Biochemist: The target is an NfeD-like C-terminal domain-containing protein from Gammaproteobacteria: MEFVEIELTQGNINNNHLYLSSVLEFFPPDSIGGSNESSLAPRVLEVHSGIASPVRTDIAGDKKIFRRRAWIGEFFEVHNLAAGDRVVIEKTGTDRYHVYPKRT

The starting binder is a 124-residue nanobody: QVQLVESGGGLVQAGGSLRLSCAASGRTSSINAIGWFRRAPGKEREFVATIVWKSGSEFYTDSVKGRFTISRDHAKNTVSLQMNSLRPEDTAVYYCAARIGVAVYVTAEKYDYWGQGTRVTVSA

Computed backbone of the complex, before any changes:
């Protein structure tokens, strides 16, 4: 089991973004692509949010977020997440990641 | 460059409590997590608990959830393990270990620095 933790800011919540900048080295370098879909990384990750079907996505290199991110807003809403809350990204297999809230 | 020293082990009866302490010294600013592992006689080291140094997030193995509490003290550069409702199967040498990299692990092989261990014996 290996994981990283991200503390959410108000900016994360306001923009429905899960910024990966502080934990970027946790992910394979070849999963980091360019700024748009024409620059998709050669390695794609399988991301499990627990609230919908898994998403296959690279990491957008400009904002350092999962490129396919439509699930983020619902994820924040379903879990009632706010600034100061923490999200765990756990590696559960080859290119497989689970994302869940860390609550006490 | 990081040194870890455990203390607080001893003999206790089942149902009792002990508090272990791990004091970190040296280049402690690089530590991302401090965890506890234990090794019972004839067994491999197993993960017990870890705490993320900056956030204070706590992670436990299932067998100790609700009984053990890991905590940190920034001022003293220490991590403590409060062990309540102790059972004979908790008998082991307890080691603290420090993780430097950004990812946190529950596997002993990923921890960079280790203490020498403190013995905990829980009698029936």
């Amino acid at each position: 089991m290996e994981f990283v933790e991200i503390e959410l800011t108000q900016g994360n919540i306001n923009n429905n973004h899960l910024y990966l900048s502080s934990v970027l080295e946790f992910f394979p370098p070849d999963s980091i692509g360019g700024s748009n879909e024409s620059s998709l990384a050669p390695r794609v990750l399988e991301v499990h949010s627990g609230i919908a079907s898994p998403v296959r996505t690279d990491i957008a290199g400009d904002k350092k977020i999962f490129r396919r991110r439509a699930w983020i807003g619902e994820f924040f809403e379903v879990h009632n997440l706010a600034a100061g809350d923490r999200v765990v990204i756990e590696k559960t297999g080859t290119d497989r990641y689970h994302v869940y809230p860390k609550r006490t | 460059q990081v040194q870890l020293v455990e203390s607080g082990g001893g003999l206790v009866q089942a149902g009792g409590s002990l508090r272990l302490s791990c004091a970190a010294s040296g280049r402690t600013s690089s530590i991302n997590a401090i965890g506890w592992f234990r090794r019972a006689p004839g067994k491999e080291r197993e993960f017990v608990a870890t705490i993320v140094w900056k956030s204070g997030s706590e992670f436990y193995t299932d067998s100790v959830k609700g009984r053990f509490t890991i905590s940190r003290d920034h001022a003293k550069n220490t991590v403590s393990l409060q062990m309540n409702s102790l059972r004979p199967e908790d008998t082991a040498v307890y080691y603290c270990a420090a993780r430097i990299g950004v990812a946190v692990y529950v596997t002993a092989e990923k921890y960079d620095y280790w203490g020498q261990g403190t013995r905990v014996t829980v009698s029936a």

Where do they meet?

Structural biologist: Mainly along the target's first strand, Met1 to Glu5. The binder's CDR3 pairs with that strand through backbone hydrogen bonds and reaches target Val23 in a loop and Glu25 and Phe26 in a helix. Its CDR2 meets target Phe3, Glu5, Arg86, Val88 and Lys102, all in strands. Numbering runs sequentially along each chain, without an antibody scheme. All the structures and binding effects we discuss are computed, not measured.

Biochemist: Does Ala103→Ile, in CDR3, raise, lower or preserve predicted binding?

Structural biologist: It raises it greatly, and this variant becomes the running best. Alanine touches only target Phe26, whereas isoleucine also reaches Val4 and Glu25. The larger, branched hydrophobic side chain probably fills space between the target's strand and helix that a methyl group leaves empty.

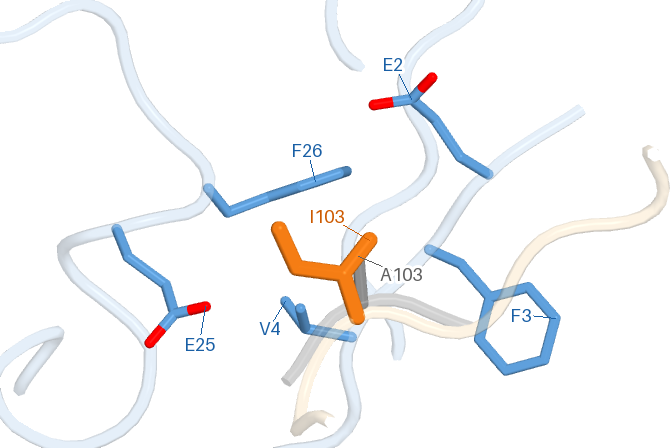
Ala103→Ile near target Val4, Glu25 and Phe26, with the old side chain gray, the new one orange and target residues blue. Only one of the repeated predictions is pictured each time, with dashes for its possible hydrogen bonds; only those that persist from model to model count as bonds in the text.

Biochemist: Which way does the modelled affinity move with Val104→Tyr, next door?

Structural biologist: Sharply downward. Both residues make a backbone hydrogen bond with target Phe3 and rest against it, so the contacts don't explain the loss. Valine's compact, β-branched shape may suit this strand pairing better than a bulky ring does.

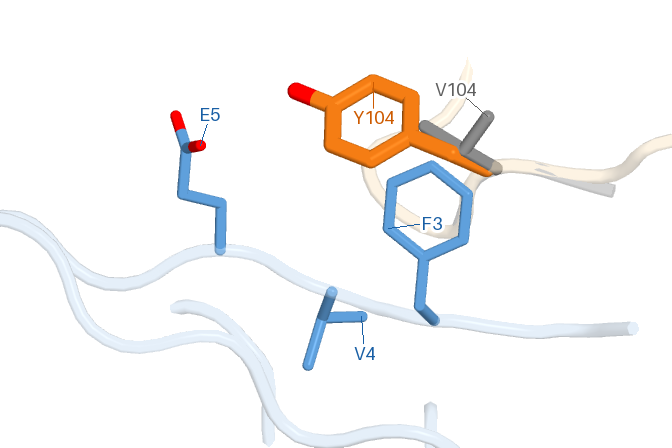
Val104→Tyr beside target Phe3, Val4 and Glu5.

Biochemist: Does Val106→Leu, further along CDR3, give better predicted affinity than the running best has?

Structural biologist: No, poorer. Leucine keeps valine's backbone hydrogen bond and packing with target Met1, and its extra carbon finds no new partner. With the contacts unchanged, the cause is unclear, though leucine generally favors a strand conformation less than valine does.

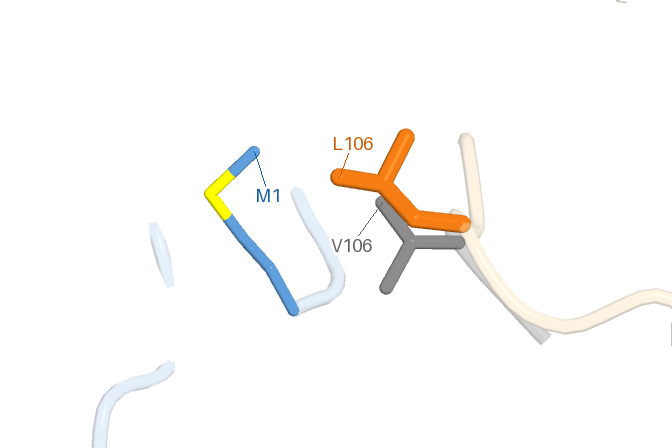
Val106→Leu beside target Met1.

Biochemist: What does Val104→Trp do to the computed strength of the complex?

Structural biologist: It weakens it severely. Valine pairs with target Phe3, but the tryptophan variant cannot be placed reliably, so I can't describe its contacts. Taken with the tyrosine result, this suggests that the position accommodates large aromatic side chains poorly.

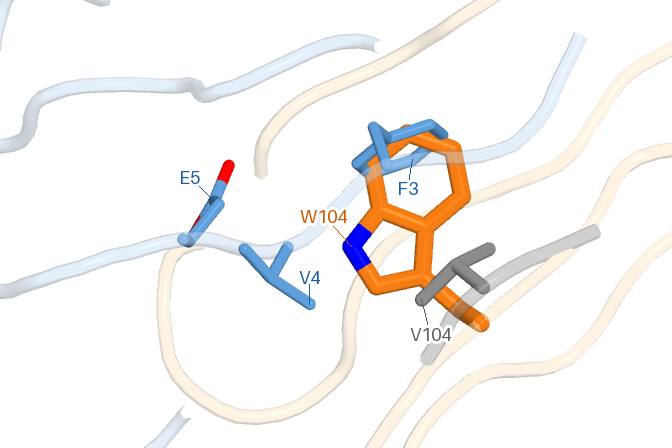
Val104→Trp laid onto the running best's pose, beside target Phe3, Val4 and Glu5.

Biochemist: In CDR2, is Ser55→Asn expected to raise, lower or preserve binding?

Structural biologist: To lower it greatly. Serine hydrogen-bonds to target Glu5 and lies against Arg86, while asparagine leaves the binding geometry uncertain. An amide can also donate hydrogen bonds, but it may reach too far to replace the short hydroxyl here.

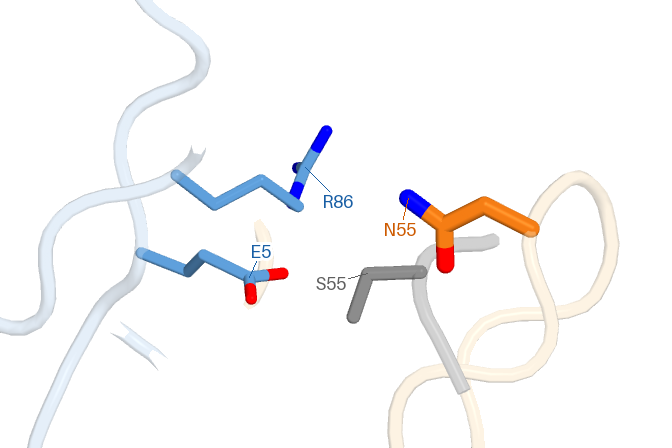
Ser55→Asn near target Glu5 and Arg86.

Biochemist: Where does predicted affinity go when Ser55→Asn comes with Ser57→Pro?

Structural biologist: Far downward, with no dependable arrangement of the complex. In the running best, both serines hydrogen-bond to target Glu5, and binder Ser57 also touches target Lys102. Proline has no hydroxyl and restricts the backbone, but its share is unknown because the asparagine alone is already so costly.

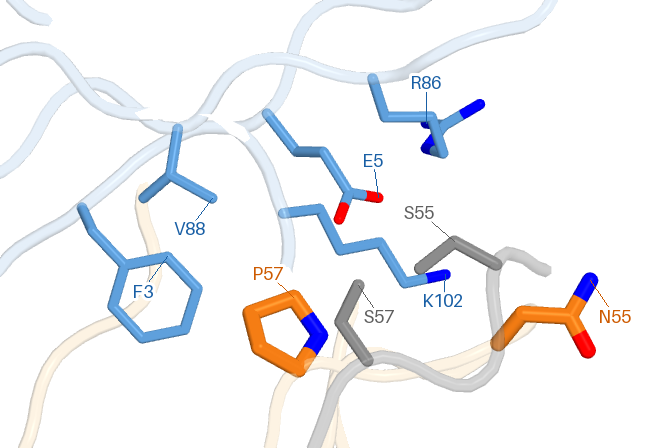
Ser55→Asn and Ser57→Pro near target Glu5, Arg86 and Lys102.

Biochemist: Does Val52→Leu, also in CDR2, improve on the running best's modelled affinity?

Structural biologist: Yes, and it is carried forward with Ile103. Valine contacts target Phe3, while leucine contacts both Phe3 and Glu5. Its extra reach plausibly lets it cover more of the strand, beside the glutamate that the binder's serines hold.

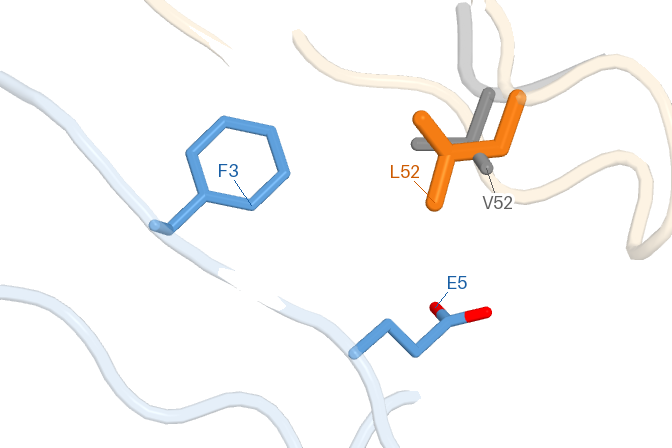
Val52→Leu beside target Phe3 and Glu5.

Biochemist: What do Lys54→Ser in CDR2 and Thr107→Asn in CDR3 together do to the predicted strength of the complex?

Structural biologist: They weaken it greatly. Neither original residue has a consistent contact with the target. The new serine has none either, and the asparagine only grazes target Met1, so direct contacts don't account for a loss this large.

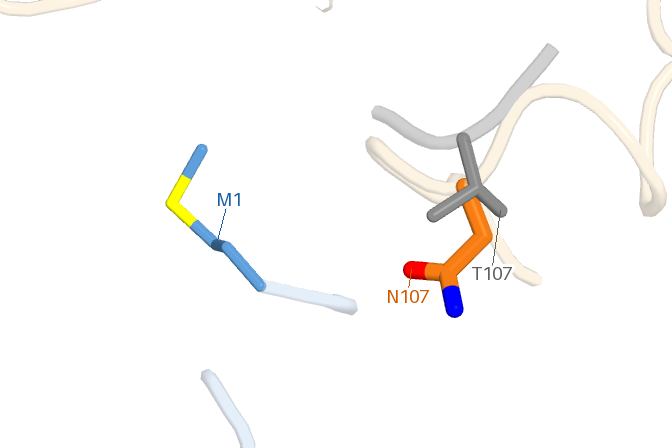
Thr107→Asn near target Met1.

Biochemist: Does Lys54→Ser alone raise, lower or preserve computed binding?

Structural biologist: It lowers it, though less than the pair does, which suggests that the asparagine adds a cost in that combination. Neither lysine nor serine steadily touches the target. Lysine might help through longer-range attraction to acidic target residues, or through the shape of its loop, but that is conjecture.

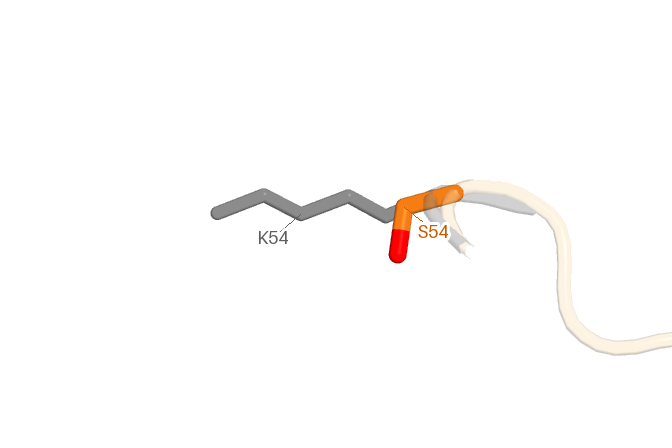
Lys54→Ser, with no target residue close enough to be drawn.

Biochemist: Which direction does predicted affinity take with Phe59→Leu in CDR2 plus Val104→Met?

Structural biologist: Steeply downward, and the variant has no trustworthy placement. In the running best, binder Phe59 sits against target Phe3, Val88 and Lys102, and binder Val104 pairs with that same Phe3. Altering two of its partners may disrupt the hydrophobic center of the interface, but I can't divide the blame.

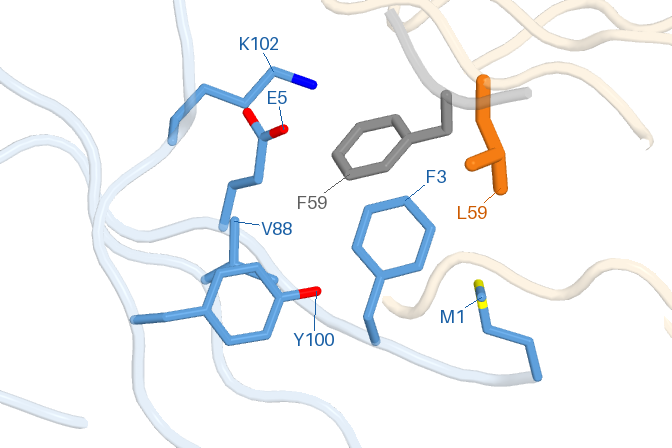
Phe59→Leu near target Phe3, Val88 and Lys102.

Biochemist: Does Leu52→Ile with Phe59→Leu give better modelled affinity than the running best?

Structural biologist: No, poorer. Isoleucine keeps the contacts with target Phe3 and Glu5. Leucine at binder position 59 keeps target Phe3 and picks up Met1, but loses Val88 and Lys102. The broad aromatic ring seems better at spanning that patch, although neither substitution is isolated here.

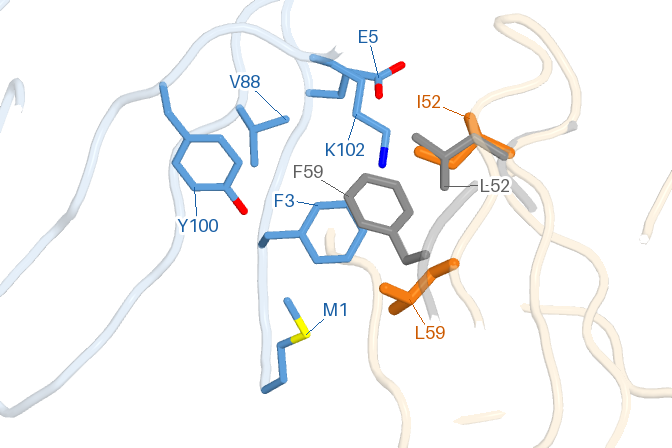
Leu52→Ile and Phe59→Leu near target Met1, Phe3, Glu5, Val88 and Lys102.

Biochemist: What is Thr107→Glu predicted to do to the strength of the complex?

Structural biologist: Nothing notable, so the running best keeps threonine. That residue has no persistent target contact, and glutamate merely brushes target Met1. The position appears to lie at the rim, where a negative charge is tolerated but finds no useful partner.

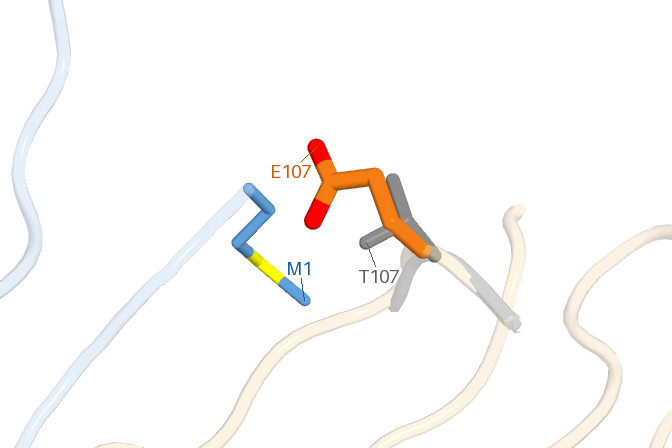
Thr107→Glu near target Met1.

Biochemist: Do Tyr105→Arg and Val106→Tyr, together in CDR3, raise, lower or preserve predicted binding?

Structural biologist: They lower it greatly, despite added contacts. Arginine keeps the packing against target Glu2 and adds a salt bridge to it. The new tyrosine retains the backbone bond and packing with target Met1 and reaches Phe3, while binder Ile103 gains target Glu2. None of that explains the loss. Stripping water from charged groups or straining the loop might cost more than these contacts return.

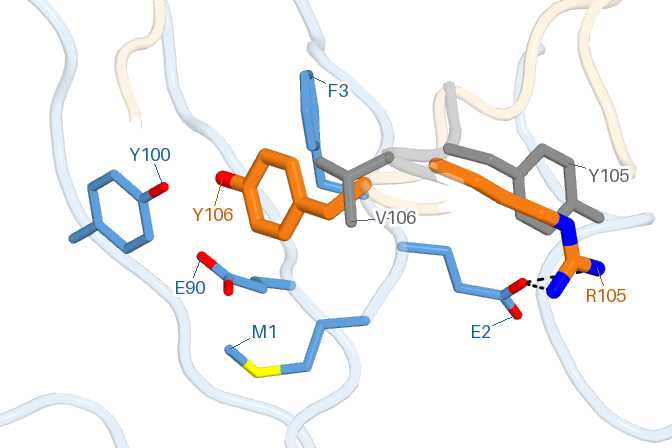
Tyr105→Arg and Val106→Tyr near target Met1, Glu2 and Phe3.

Biochemist: Which way does computed affinity move with Ile103→Met?

Structural biologist: Far downward. Isoleucine nestles against target Val4, Glu25 and Phe26, whereas the methionine variant settles into no reliable binding mode. Hydrophobicity alone seems insufficient. Alanine is probably too small for this spot, and methionine too long or flexible.

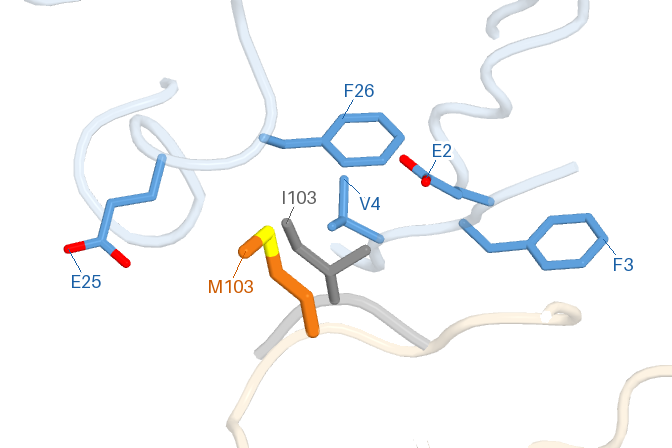
Ile103→Met near target Val4, Glu25 and Phe26.

Biochemist: Is Tyr105→Phe expected to give better affinity than the running best has?

Structural biologist: No, poorer. Both rings lie against target Glu2, so the contacts offer no explanation. The only chemical difference is the hydroxyl, which may help by interacting with water or supporting the binder's loop.

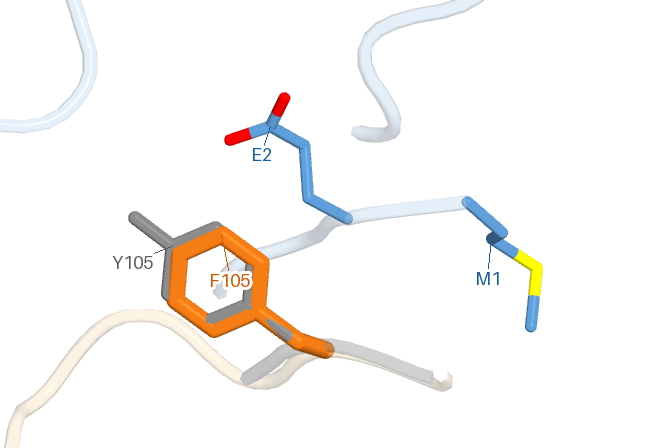
Tyr105→Phe beside target Met1 and Glu2.

Biochemist: What do Ala33→Asn in CDR1 and Val106→Arg do to the modelled strength of the complex?

Structural biologist: They strengthen it, and both join the running best. Valine packs against target Met1 and pairs with it backbone to backbone. Arginine hydrogen-bonds to the Met1 backbone, lies against target Phe3 and forms a salt bridge with target Glu90. Binder Ile103 also gains contact with target Glu2. Position 33 makes no steady target contact before or after, so arginine's reach and charge are the likelier explanation, but an indirect contribution from asparagine can't be excluded.

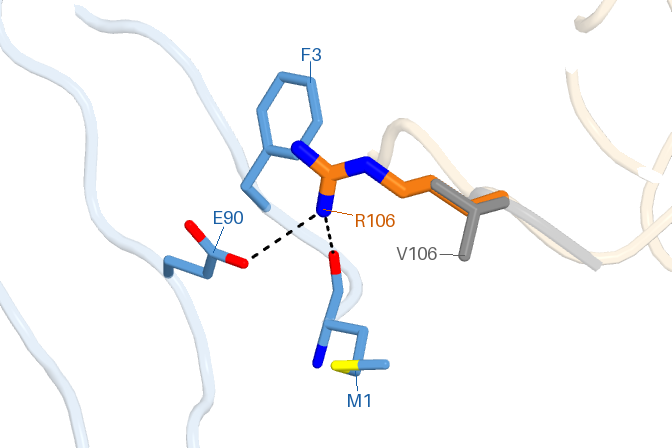
Val106→Arg near target Met1, Phe3 and Glu90.

Biochemist: Do the CDR3 substitutions Val102→Leu and Val104→Gln raise, lower or preserve predicted binding?

Structural biologist: They lower it sharply. Binder Val102 rests on target Val23 and Glu25, whereas leucine only skims Glu25. Glutamine keeps the backbone bond and packing with target Phe3. Elsewhere, binder Ser57 loses a hydrogen bond it makes to target Arg86 in the running best, Ile103 loses target Glu2, and Arg106 loses its bond to the target's Met1 backbone. That suggests a shift across the interface, which either substitution could cause.

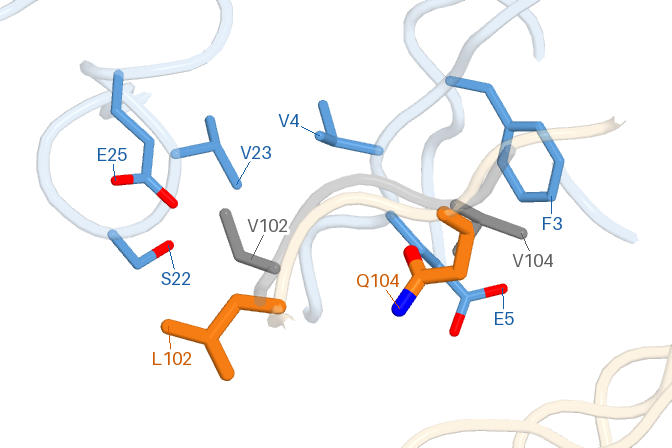
Val102→Leu and Val104→Gln near target Phe3, Val23 and Glu25.

Biochemist: Where does modelled affinity go with Ser57→Gln plus Tyr105→His?

Structural biologist: Far downward, leaving the variant's placement too uncertain to read contacts from. Serine hydrogen-bonds to target Glu5 and Arg86 and touches Lys102, while tyrosine covers target Glu2. Glutamine may be too long for that polar network, and histidine may cover less surface, but their effects aren't separated.

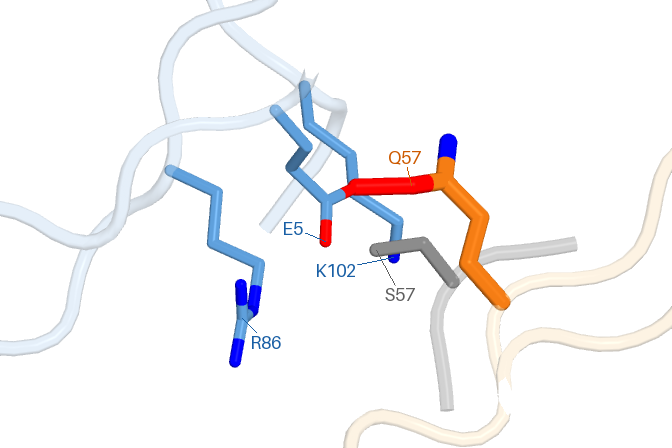
Ser57→Gln near target Glu5, Arg86 and Lys102.

Biochemist: Which design comes out best overall?

Structural biologist: The one carrying Ala33→Asn, Val52→Leu, Ala103→Ile and Val106→Arg. It is predicted to bind far better than the start, and its interface is modelled with confidence. Its sequence is: QVQLVESGGGLVQAGGSLRLSCAASGRTSSINNIGWFRRAPGKEREFVATILWKSGSEFYTDSVKGRFTISRDHAKNTVSLQMNSLRPEDTAVYYCAARIGVIVYRTAEKYDYWGQGTRVTVSA

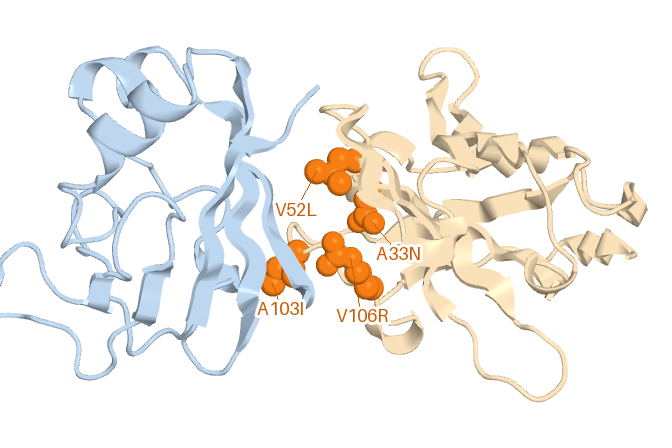
The whole final complex, with the target pale blue, the binder pale orange and the side chains that differ from the start as orange spheres.

Biochemist: So what does this target want from a binder?

Structural biologist: The predictions favor a CDR3 that pairs with the target's first strand using closely fitted side chains. That means compact Val104 against target Phe3, branched Ile103 between target Val4 and the helix, and Tyr105, hydroxyl included, over target Glu2. Binder Val102 covers target Val23 and Glu25. At position 106, a long, positive arginine reaches target Glu90, although its benefit is seen only alongside binder Asn33.

In CDR2, they favor leucine at 52, small hydroxyl side chains at 55 and 57 for target Glu5 and Arg86, and an aromatic ring at 59 spanning target Phe3, Val88 and Lys102. The evidence at 57 and 59 comes only from paired substitutions. Binder Glu58 adds a backbone hydrogen bond with target Lys102, and binder Lys54 is worth keeping even without a steady contact.

They disfavor large aromatics at binder position 104, methionine at 103, asparagine at 55 and leucine at 106. Extra contacts are no guarantee either: the variant with Arg105 and Tyr106 gains a salt bridge yet is predicted to bind far worse, so a new interaction seems to pay only when the side chain also fits its place.